Changing a nanobody's contacts with a MIP18 family-like protein

The target is the MIP18 family-like domain-containing protein from Rubrobacter; the sequence shown may be one domain of it.

Target sequence: MPGAEEVRDALREVLDPEYPISLVDLGLIRGVEVDGGVARIKLTYTCMGCPAMDMIQDDIRERLLRMEGIEEVDIEVVWDSWSRRDITPLGRKKLREVGVV

Starting nanobody, the binder, numbered sequentially from its first residue: QVQLQESGGGLVQAGGSLRLSCTVSGRTDSIKAIGWFRQAAGKGREFVAAMLSLGGFTYHTDSVKGRFTISKDSAKNTMYLQMNSLKPEDTAVYYCAHIPRLVADPRERDATNWGQGTQVTVSS

This is the structural model for those sequences.
Amino acid sequence: MPGAEEVRDALREVLDPEYPISLVDLGLIRGVEVDGGVARIKLTYTCMGCPAMDMIQDDIRERLLRMEGIEEVDIEVVWDSWSRRDITPLGRKKLREVGVV
Amino acid sequence: QVQLQESGGGLVQAGGSLRLSCTVSGRTDSIKAIGWFRQAAGKGREFVAAMLSLGGFTYHTDSVKGRFTISKDSAKNTMYLQMNSLKPEDTAVYYCAHIPRLVADPRERDATNWGQGTQVTVSS
């Protein structure tokens, strides 16, 4: 049975549709819980890729449903306050490499 | 179904440059990314670089960063790989492929709709 940290690690493999930065490194994953084969994800957005929200949710579901022991993915969109401070050090490095300041 | 075709390969001396083309046709409305992979003799296909359809940003494997650049010509439905400062270790068959799910480190299994491949040979 994968736990919350294993699910969060899997989400580090999923990129934002606009920037080649993982969802975790961009700070969009606000919560992860696993209960009885159900992965519960709290997801926020920055309006930088608003038209892409369906793409993000589809990619999350496809990645997590490949995990052994995950049978269902429940995504809750939350309006947590997001700022550039939520971007991880690795995410900031990658944004500088593609010229986003 | 998306269809991809590579061209532009050839023989070039170390330090030289070459531009590969990937022509995209067929069903293109759901493409999230198109990438370049390469296969050296006796090895698997390894990721080189990709372009995200939304926003047009690109990313590369470390060994080609600073030397290879992806661009596109939307009027011709063509993506280009500009390869500069070529080294003998860049010798490989180069493929373009559709990457239907966006992953940070694409592997051969993450790509579909492979083109036929174009040979790039870099002599010392």
């Amino acid at each position: 049975m994968p736990g919350a940290e294993e699910v969060r690690d899997a989400l580090r493999e999923v990129l934002d549709p606009e920037y080649p930065i993982s969802l975790v490194d961009l700070g969009l994953i606000r919560g992860v819980e696993v209960d009885g084969g159900v992965a519960r994800i709290k997801l926020t957005y920055t309006c930088m890729g608003c038209p892409a929200m369906d793409m993000i949710q589809d990619d999350i579901r496809e990645r997590l449903l490949r995990m052994e022991g995950i049978e269902e993915v429940d995504i809750e969109v939350v309006w947590d306050s997001w700022s550039r401070r939520d971007i991880t050090p690795l995410g900031r490095k990658k944004l500088r490499e593609v010229g986003v300041v | 179904q998306v269809q991809l075709q590579e061209s532009g390969g050839g023989l070039v001396q170390a330090g030289g440059s070459l531009r590969l083309s990937c022509t995209v046709s067929g069903r293109t409305d759901s493409i999230k990314a198109i990438g370049w992979f390469r296969q050296a003799a006796g090895k698997g296909r390894e990721f080189v670089a990709a372009m995200l359809s939304l926003g047009g940003f690109t990313y590369h494997t470390d060994s080609v960063k600073g030397r290879f650049t992806i661009s596109k010509d939307s009027a011709k439905n063509t993506m280009y790989l500009q390869m500069n400062s070529l080294k003998p270790e860049d010798t490989a068959v180069y493929y373009c492929a559709h990457i239907p799910r966006l992953v940070a480190d694409p592997r051969e299994r993450d790509a579909t709709n492979w083109g036929q491949g174009t040979q790039v040979t870099v002599s010392s």

All the structures and binding outcomes described here are computed, and none has been measured.

1. The first variant carries two mutations, F57→P and L102→I. F57 sits in CDR2, the second of the nanobody's three variable loops, and packs against the target's Y19, P20, V98 and V100. L102 sits in CDR3, the third loop, where its backbone hydrogen-bonds with the backbone of the target's L15 and its side chain packs on P17. The variant comes out behind the starting design in the prediction, so the start remains the current lead. The model does not place either new residue with confidence. Proline is smaller than phenylalanine and has no aromatic ring, so lost packing at position 57 is a plausible cause, but the two mutations are not separated here.

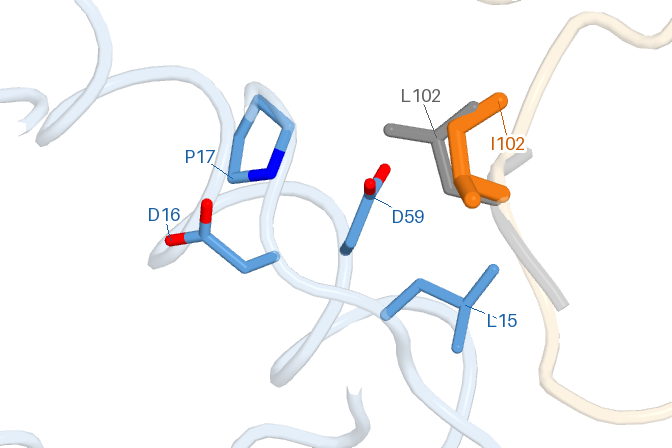
Close-up of L102→I near the target's L15, D16, P17 and D59, with the old side chain in gray, the new one in orange and the target's residues in blue. The close-ups each come from a single predicted structure, whose polar contacts are dashed; the description keeps to bonds found in a majority of the models.

2. The next variant has one mutation, L54→I, in CDR2. In the current lead, L54 packs on the target's P17 and E18. The variant scores below the lead, which stays as it is. Again there is no reliable placement of the new side chain to inspect. Isoleucine is as greasy as leucine and the same size, but it branches closer to the backbone, so the likely issue is shape rather than polarity.

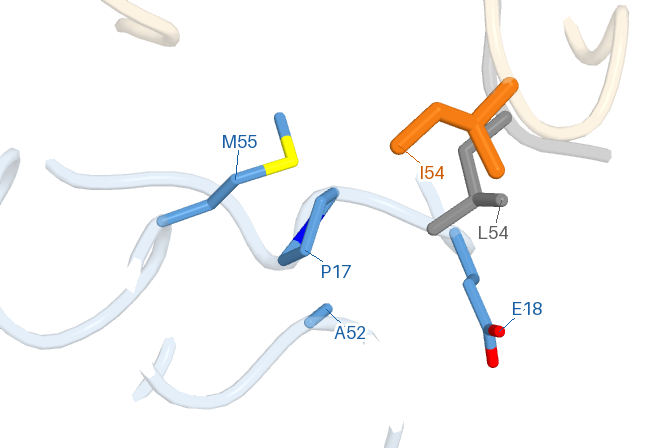
Close-up of L54→I beside the target's P17, E18, A52 and M55.

3. This variant changes another CDR2 leucine, L52→V. L52 packs on the target's E18, Y19 and P20. The mutation is predicted to be damaging, and the current lead is kept. The modelled position of V52 is too uncertain to read contacts from. Valine is one carbon shorter than leucine, so it may fill the space beside these three residues less well.

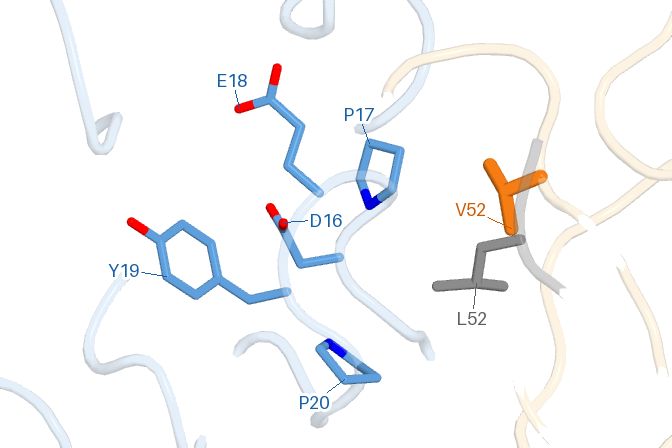
Close-up of L52→V beside the target's D16, P17, E18, Y19 and P20.

4. Two CDR2 mutations come together here, G55→S and F57→M. G55 makes only slight contact with the target's E18, while F57 packs on Y19, P20, V98 and V100. The variant comes out ahead in the prediction and becomes the current lead. S55 now packs on E18, and its side chain hydrogen-bonds to that residue's backbone. M57 keeps its packing on Y19 and P20 but gives up V98 and V100. Nearby, L54 gains packing on the target's A52 and L102 on L15, while the binder's R109 no longer sits close to the like-charged R66. The new polar contact from serine, which glycine has no side chain to make, is a reasonable candidate for the gain, but no variant tests either mutation alone.

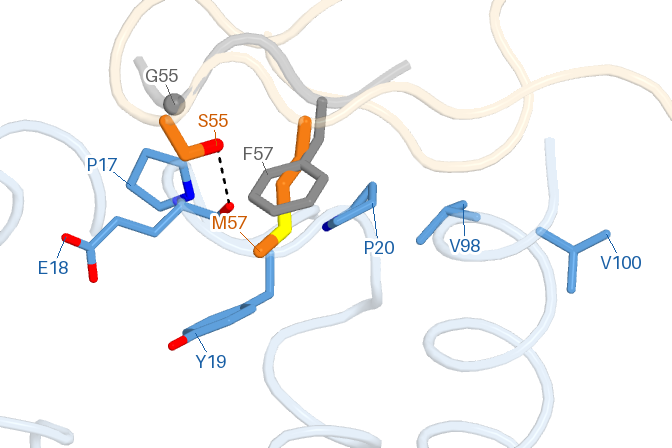
Close-up of G55→S and F57→M near the target's P17, E18, Y19, P20, V98 and V100.

5. From the new lead, the next variant makes V103→P in CDR3. V103 touches the target's E13 and L15 only lightly. The mutation is predicted to be strongly damaging, and the lead does not change. No trustworthy position emerges for P103. So large a drop at a residue with so little contact suggests that the loop itself is disturbed: proline is rigid, and may not suit the backbone shape needed here.

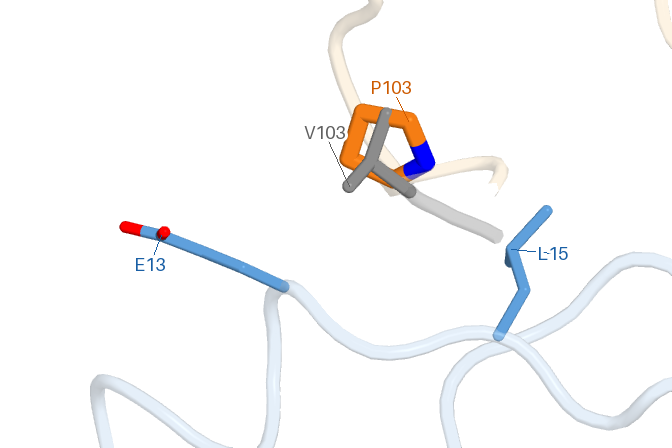
Close-up of V103→P near the target's E13 and L15.

6. Attention returns to position 52 in CDR2, this time with L52→Y. In the current lead, L52 still packs on the target's E18, Y19 and P20. The variant scores far below the lead, which is retained. The model offers no dependable pose for Y52. Tyrosine is much bulkier than leucine and adds a polar hydroxyl, and either feature could be unwelcome here.

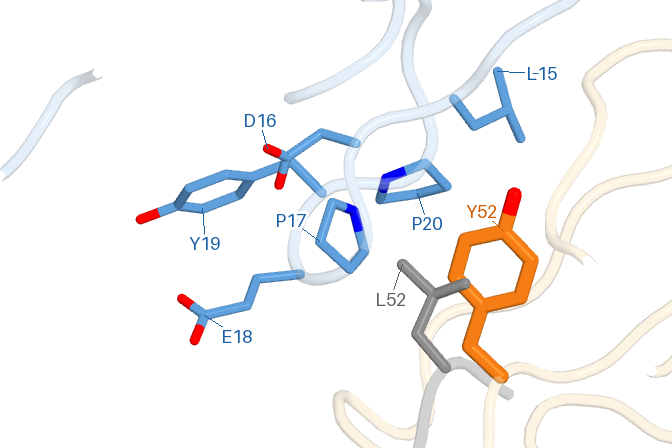
Close-up of L52→Y among the target's L15, D16, P17, E18, Y19 and P20.

7. The same position is changed again, now with L52→F. The residue being replaced has the same packing on the target's E18, Y19 and P20, and phenylalanine resembles the tyrosine of the previous variant without its hydroxyl. This one also lands far behind in the prediction, and the lead stands. The new ring cannot be placed confidently. Because removing the hydroxyl does not rescue the design, the size and shape of the aromatic ring look like the likelier problem.

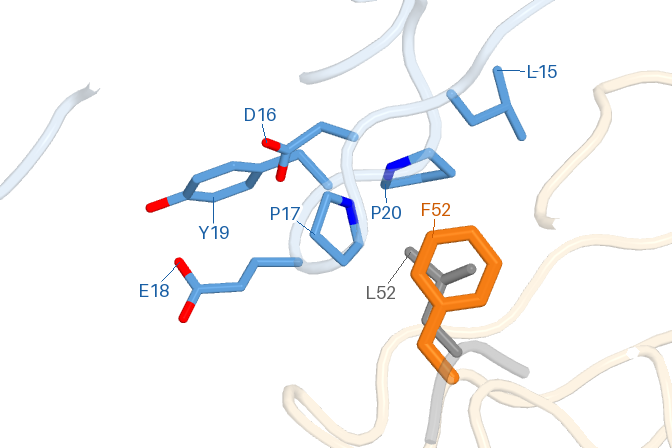
Close-up of L52→F among the target's L15, D16, P17, E18, Y19 and P20.

8. Here L52→F is paired with P100→V. L52 makes its usual contacts with the target's E18, Y19 and P20, whereas P100, in CDR3, has no steady contact with the target. The pair is predicted to be heavily damaging, so the lead is unchanged. Neither new residue has a well-defined modelled position. The outcome matches that of L52→F alone, so the phenylalanine may account for it, and the variant says little about P100→V.

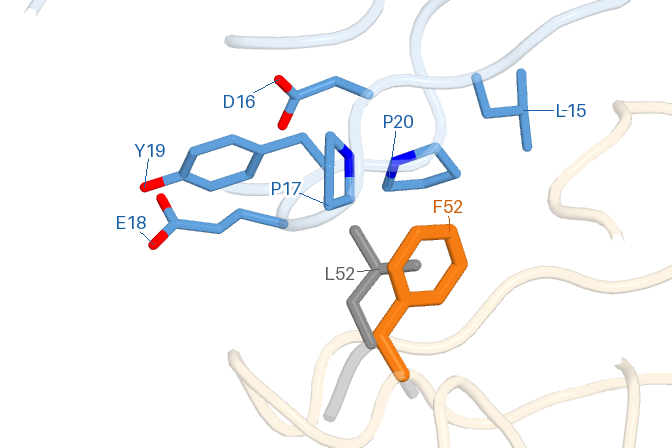
Close-up of L52→F, from the variant that also carries P100→V, with the target's L15, D16, P17, E18, Y19 and P20.

9. Two more CDR2 mutations are combined, S55→H and Y59→L. S55 packs on the target's E18 and hydrogen-bonds to its backbone through the side chain; Y59 packs on L15 and P20. The variant falls far below the lead, which is carried on. Neither replacement is confidently placed. Histidine is much larger than serine, and leucine lacks tyrosine's aromatic ring and hydroxyl, so either change could upset its contacts, but the blame cannot be divided.

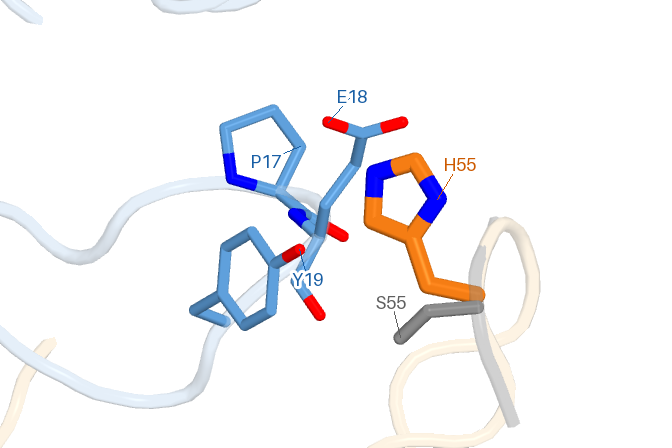
Close-up of S55→H near the target's P17, E18 and Y19.

10. Position 103 in CDR3 is revisited with V103→T. As before, V103 only brushes the target's E13 and L15. The mutation comes out behind, though not by the wide margin seen with proline, and the lead holds. In the model, T103 gains a side-chain hydrogen bond to the backbone of E13, while L54 loses its packing on the target's A52. An added hydrogen bond would normally be expected to help, so the contacts do not explain the result. One possibility is that valine's fully nonpolar side chain simply suits this spot better.

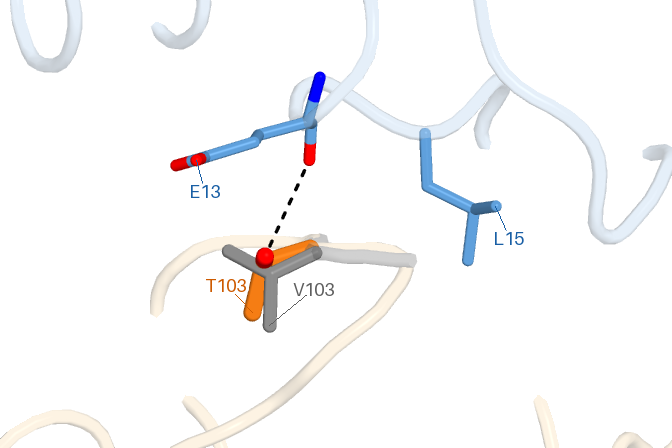
Close-up of V103→T near the target's E13 and L15.

11. The next variant makes R101→I in CDR3. In the current lead, R101 has only light contact with the target's E62 and R66. The mutation is predicted to be strongly advantageous, and the variant becomes the current lead. I101 packs on D59, E62, R63 and R66. Elsewhere, the binder's D110 forms a salt bridge with R66, although R109 again brings a like charge near that residue; L54 loses packing on the target's A52, and L102 on L15. A likely reason is that isoleucine, greasy and uncharged, can pack against the carbon-rich parts of these side chains without adding a positive charge beside R63 and R66.

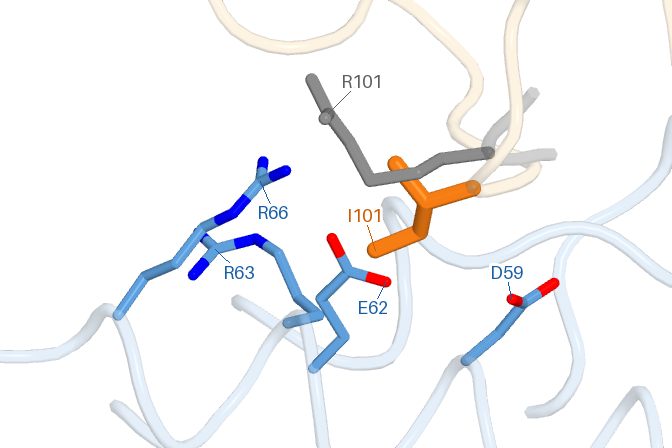
Close-up of R101→I among the target's D59, E62, R63 and R66.

12. Starting from that lead, this variant combines Y59→F in CDR2 with I101→D in CDR3. Y59 packs on the target's L15 and P20, and I101 on D59, E62, R63 and R66. The pair scores far below the lead, which remains in place. The model is unsure where both new residues go. Aspartate would put a negative charge near the target's own negative D59 and E62, which probably hurts, but the loss of tyrosine's hydroxyl at position 59 may contribute too.

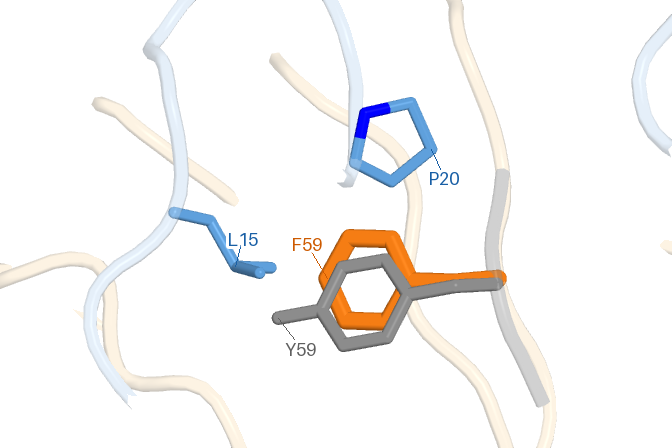
Close-up of Y59→F near the target's L15 and P20.

13. P100→V in CDR3 is now tried by itself. P100 makes no more than slight contact with the target's D59. The variant comes out ahead and becomes the current lead. V100 of the binder touches D59 just as lightly as proline did, so its own contacts do not explain the gain. The differences lie around it: K32 now packs on D59, and L54 on the target's A52 and M55, while M57 loses the target's V100 and A104 loses L15. Why this mixture should be favorable remains open.

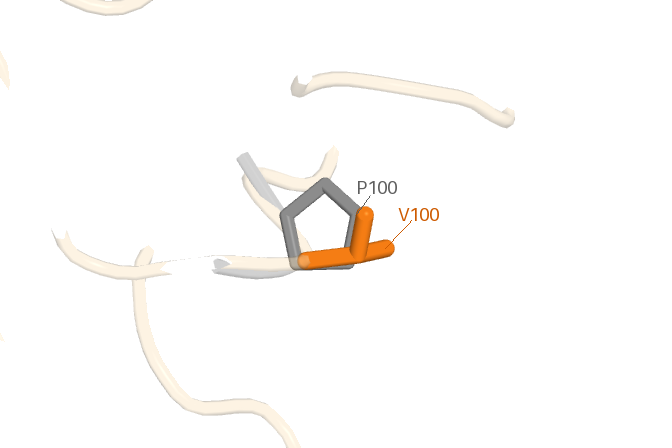
Close-up of P100→V, where no target residue lies close enough to be drawn.

14. Position 101 in CDR3 changes again, with I101→G. In the current lead, I101 packs on the target's D59, E62 and R63. The mutation is predicted to be severely damaging, and the lead is kept. G101 has no steady contact with the target. K32 also loses its packing on D59, and the backbone of L102 loses its hydrogen bond to D59; new packing of L52 on P17 and of M57 on the target's V100 does not make up for this. Glycine has no side chain to pack with, which is probably the heart of the loss.

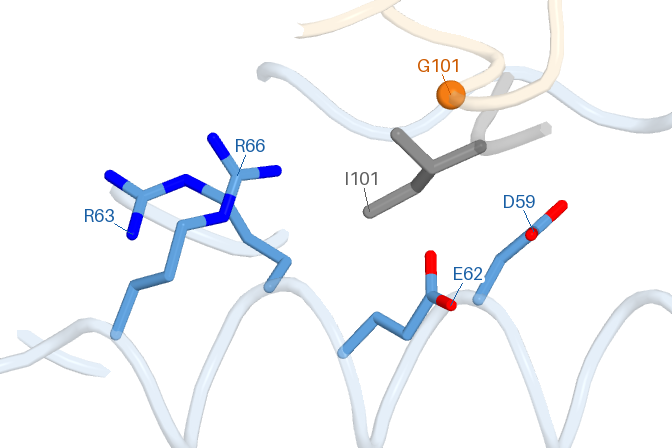
Close-up of I101→G among the target's D59, E62, R63 and R66.

15. This variant joins I31→P in CDR1, the first loop, with L52→F in CDR2. I31 grazes the target's M55, and L52 packs on E18, Y19 and P20. The combination scores below the lead, which goes forward unchanged. P31 has no steady target contact. F52 is now clearly placed, and packs on L15 and P17 as well as the three residues leucine touched. More contact with a lower score is a puzzle the contacts do not resolve, and the role of I31→P is not isolated.

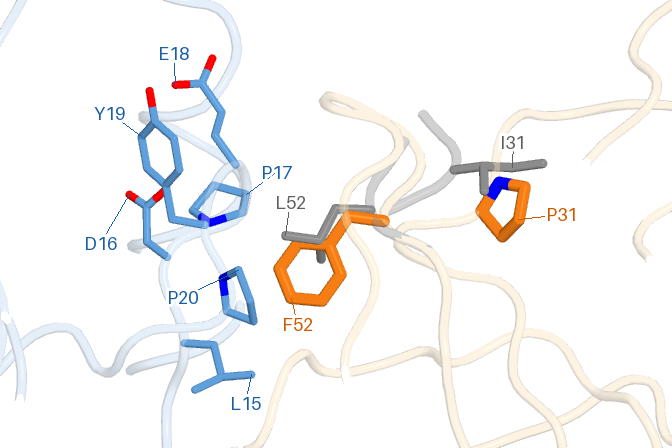
Close-up of I31→P and L52→F with the target's L15, D16, P17, E18, Y19 and P20.

16. The mutations here are S55→N in CDR2 and L102→F in CDR3. S55 packs on the target's E18 and hydrogen-bonds to its backbone. L102 packs on P17, and its backbone hydrogen-bonds with L15 and to D59. The variant lands far behind, leaving the lead as it was. Yet N55 keeps the contacts of serine, and F102 keeps both backbone hydrogen bonds while packing on L15, P17 and M55. The losses are next door: K32 no longer packs on D59, and L52 trades E18 and Y19 for P17. The bulk of phenylalanine may push these neighbors aside, though the asparagine cannot be ruled out.

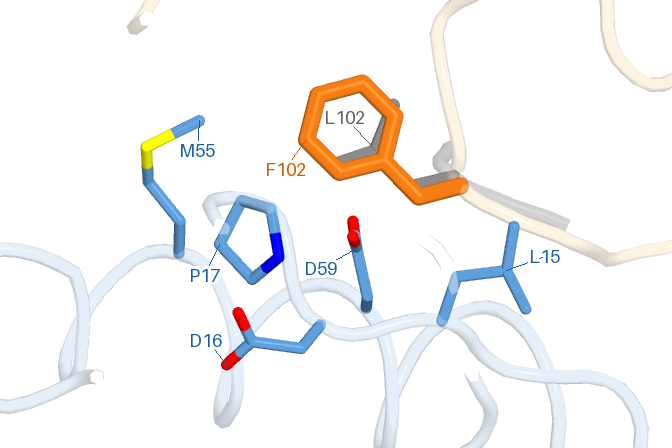
Close-up of L102→F near the target's L15, D16, P17, M55 and D59.

The overall best design is therefore the lead set by P100→V. It carries G55→S, F57→M, P100→V and R101→I, and is predicted to bind far better than the start.

Final nanobody: QVQLQESGGGLVQAGGSLRLSCTVSGRTDSIKAIGWFRQAAGKGREFVAAMLSLSGMTYHTDSVKGRFTISKDSAKNTMYLQMNSLKPEDTAVYYCAHIVILVADPRERDATNWGQGTQVTVSS

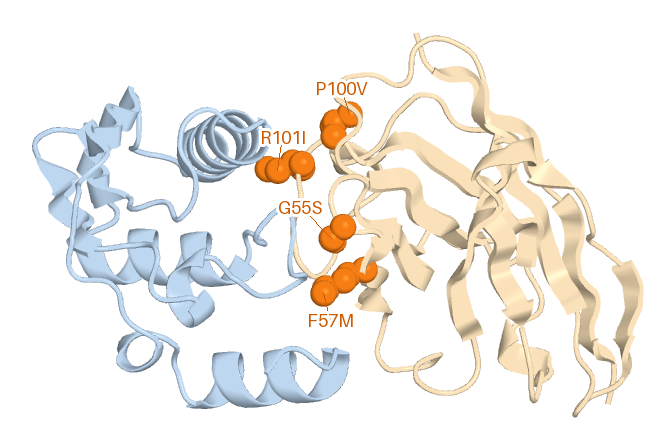
The whole final complex, with the target in pale blue, the binder in pale orange and the side chains that differ from the start shown as orange spheres.

What this target wants from a binder

The predictions favor a greasy, closely fitted CDR2 against the target's L15 to P20 stretch. Position 52 calls for leucine: valine, tyrosine and phenylalanine all fall behind there, so both trimming and bulking up are best avoided. Position 54 also favors leucine over isoleucine. Tyrosine at 59 packs on L15 and P20 and is worth keeping, though its replacements were tested only alongside other mutations. Serine at 55, bonded to the backbone of E18, and methionine at 57, packed on Y19 and P20, are favored as a pair; their separate shares are unknown.

In CDR3, position 101 gives the clearest lesson. It faces a charged patch formed by D59, E62 and R63, yet an uncharged, greasy isoleucine is strongly favored over both arginine and glycine. Aspartate also looks like a poor choice, although it was tried only together with Y59→F. Valine at 103 outperforms threonine and, by a wider margin, proline. Valine is favored over proline at 100 for reasons the contacts leave unclear. Leucine at 102 is the safer choice, since both variants that replace it fall behind, each with a second mutation present.

Charge still matters at the edges. In the final model, K32 pairs with the target's D59, K65 with E97 and D110 with R66, while the backbones of L102 and A104 hydrogen-bond with those of L15 and E13. These contacts look worth preserving, but none of these charged residues was itself mutated. R109 sits near the like-charged R66, a possible weak point that also remains untested.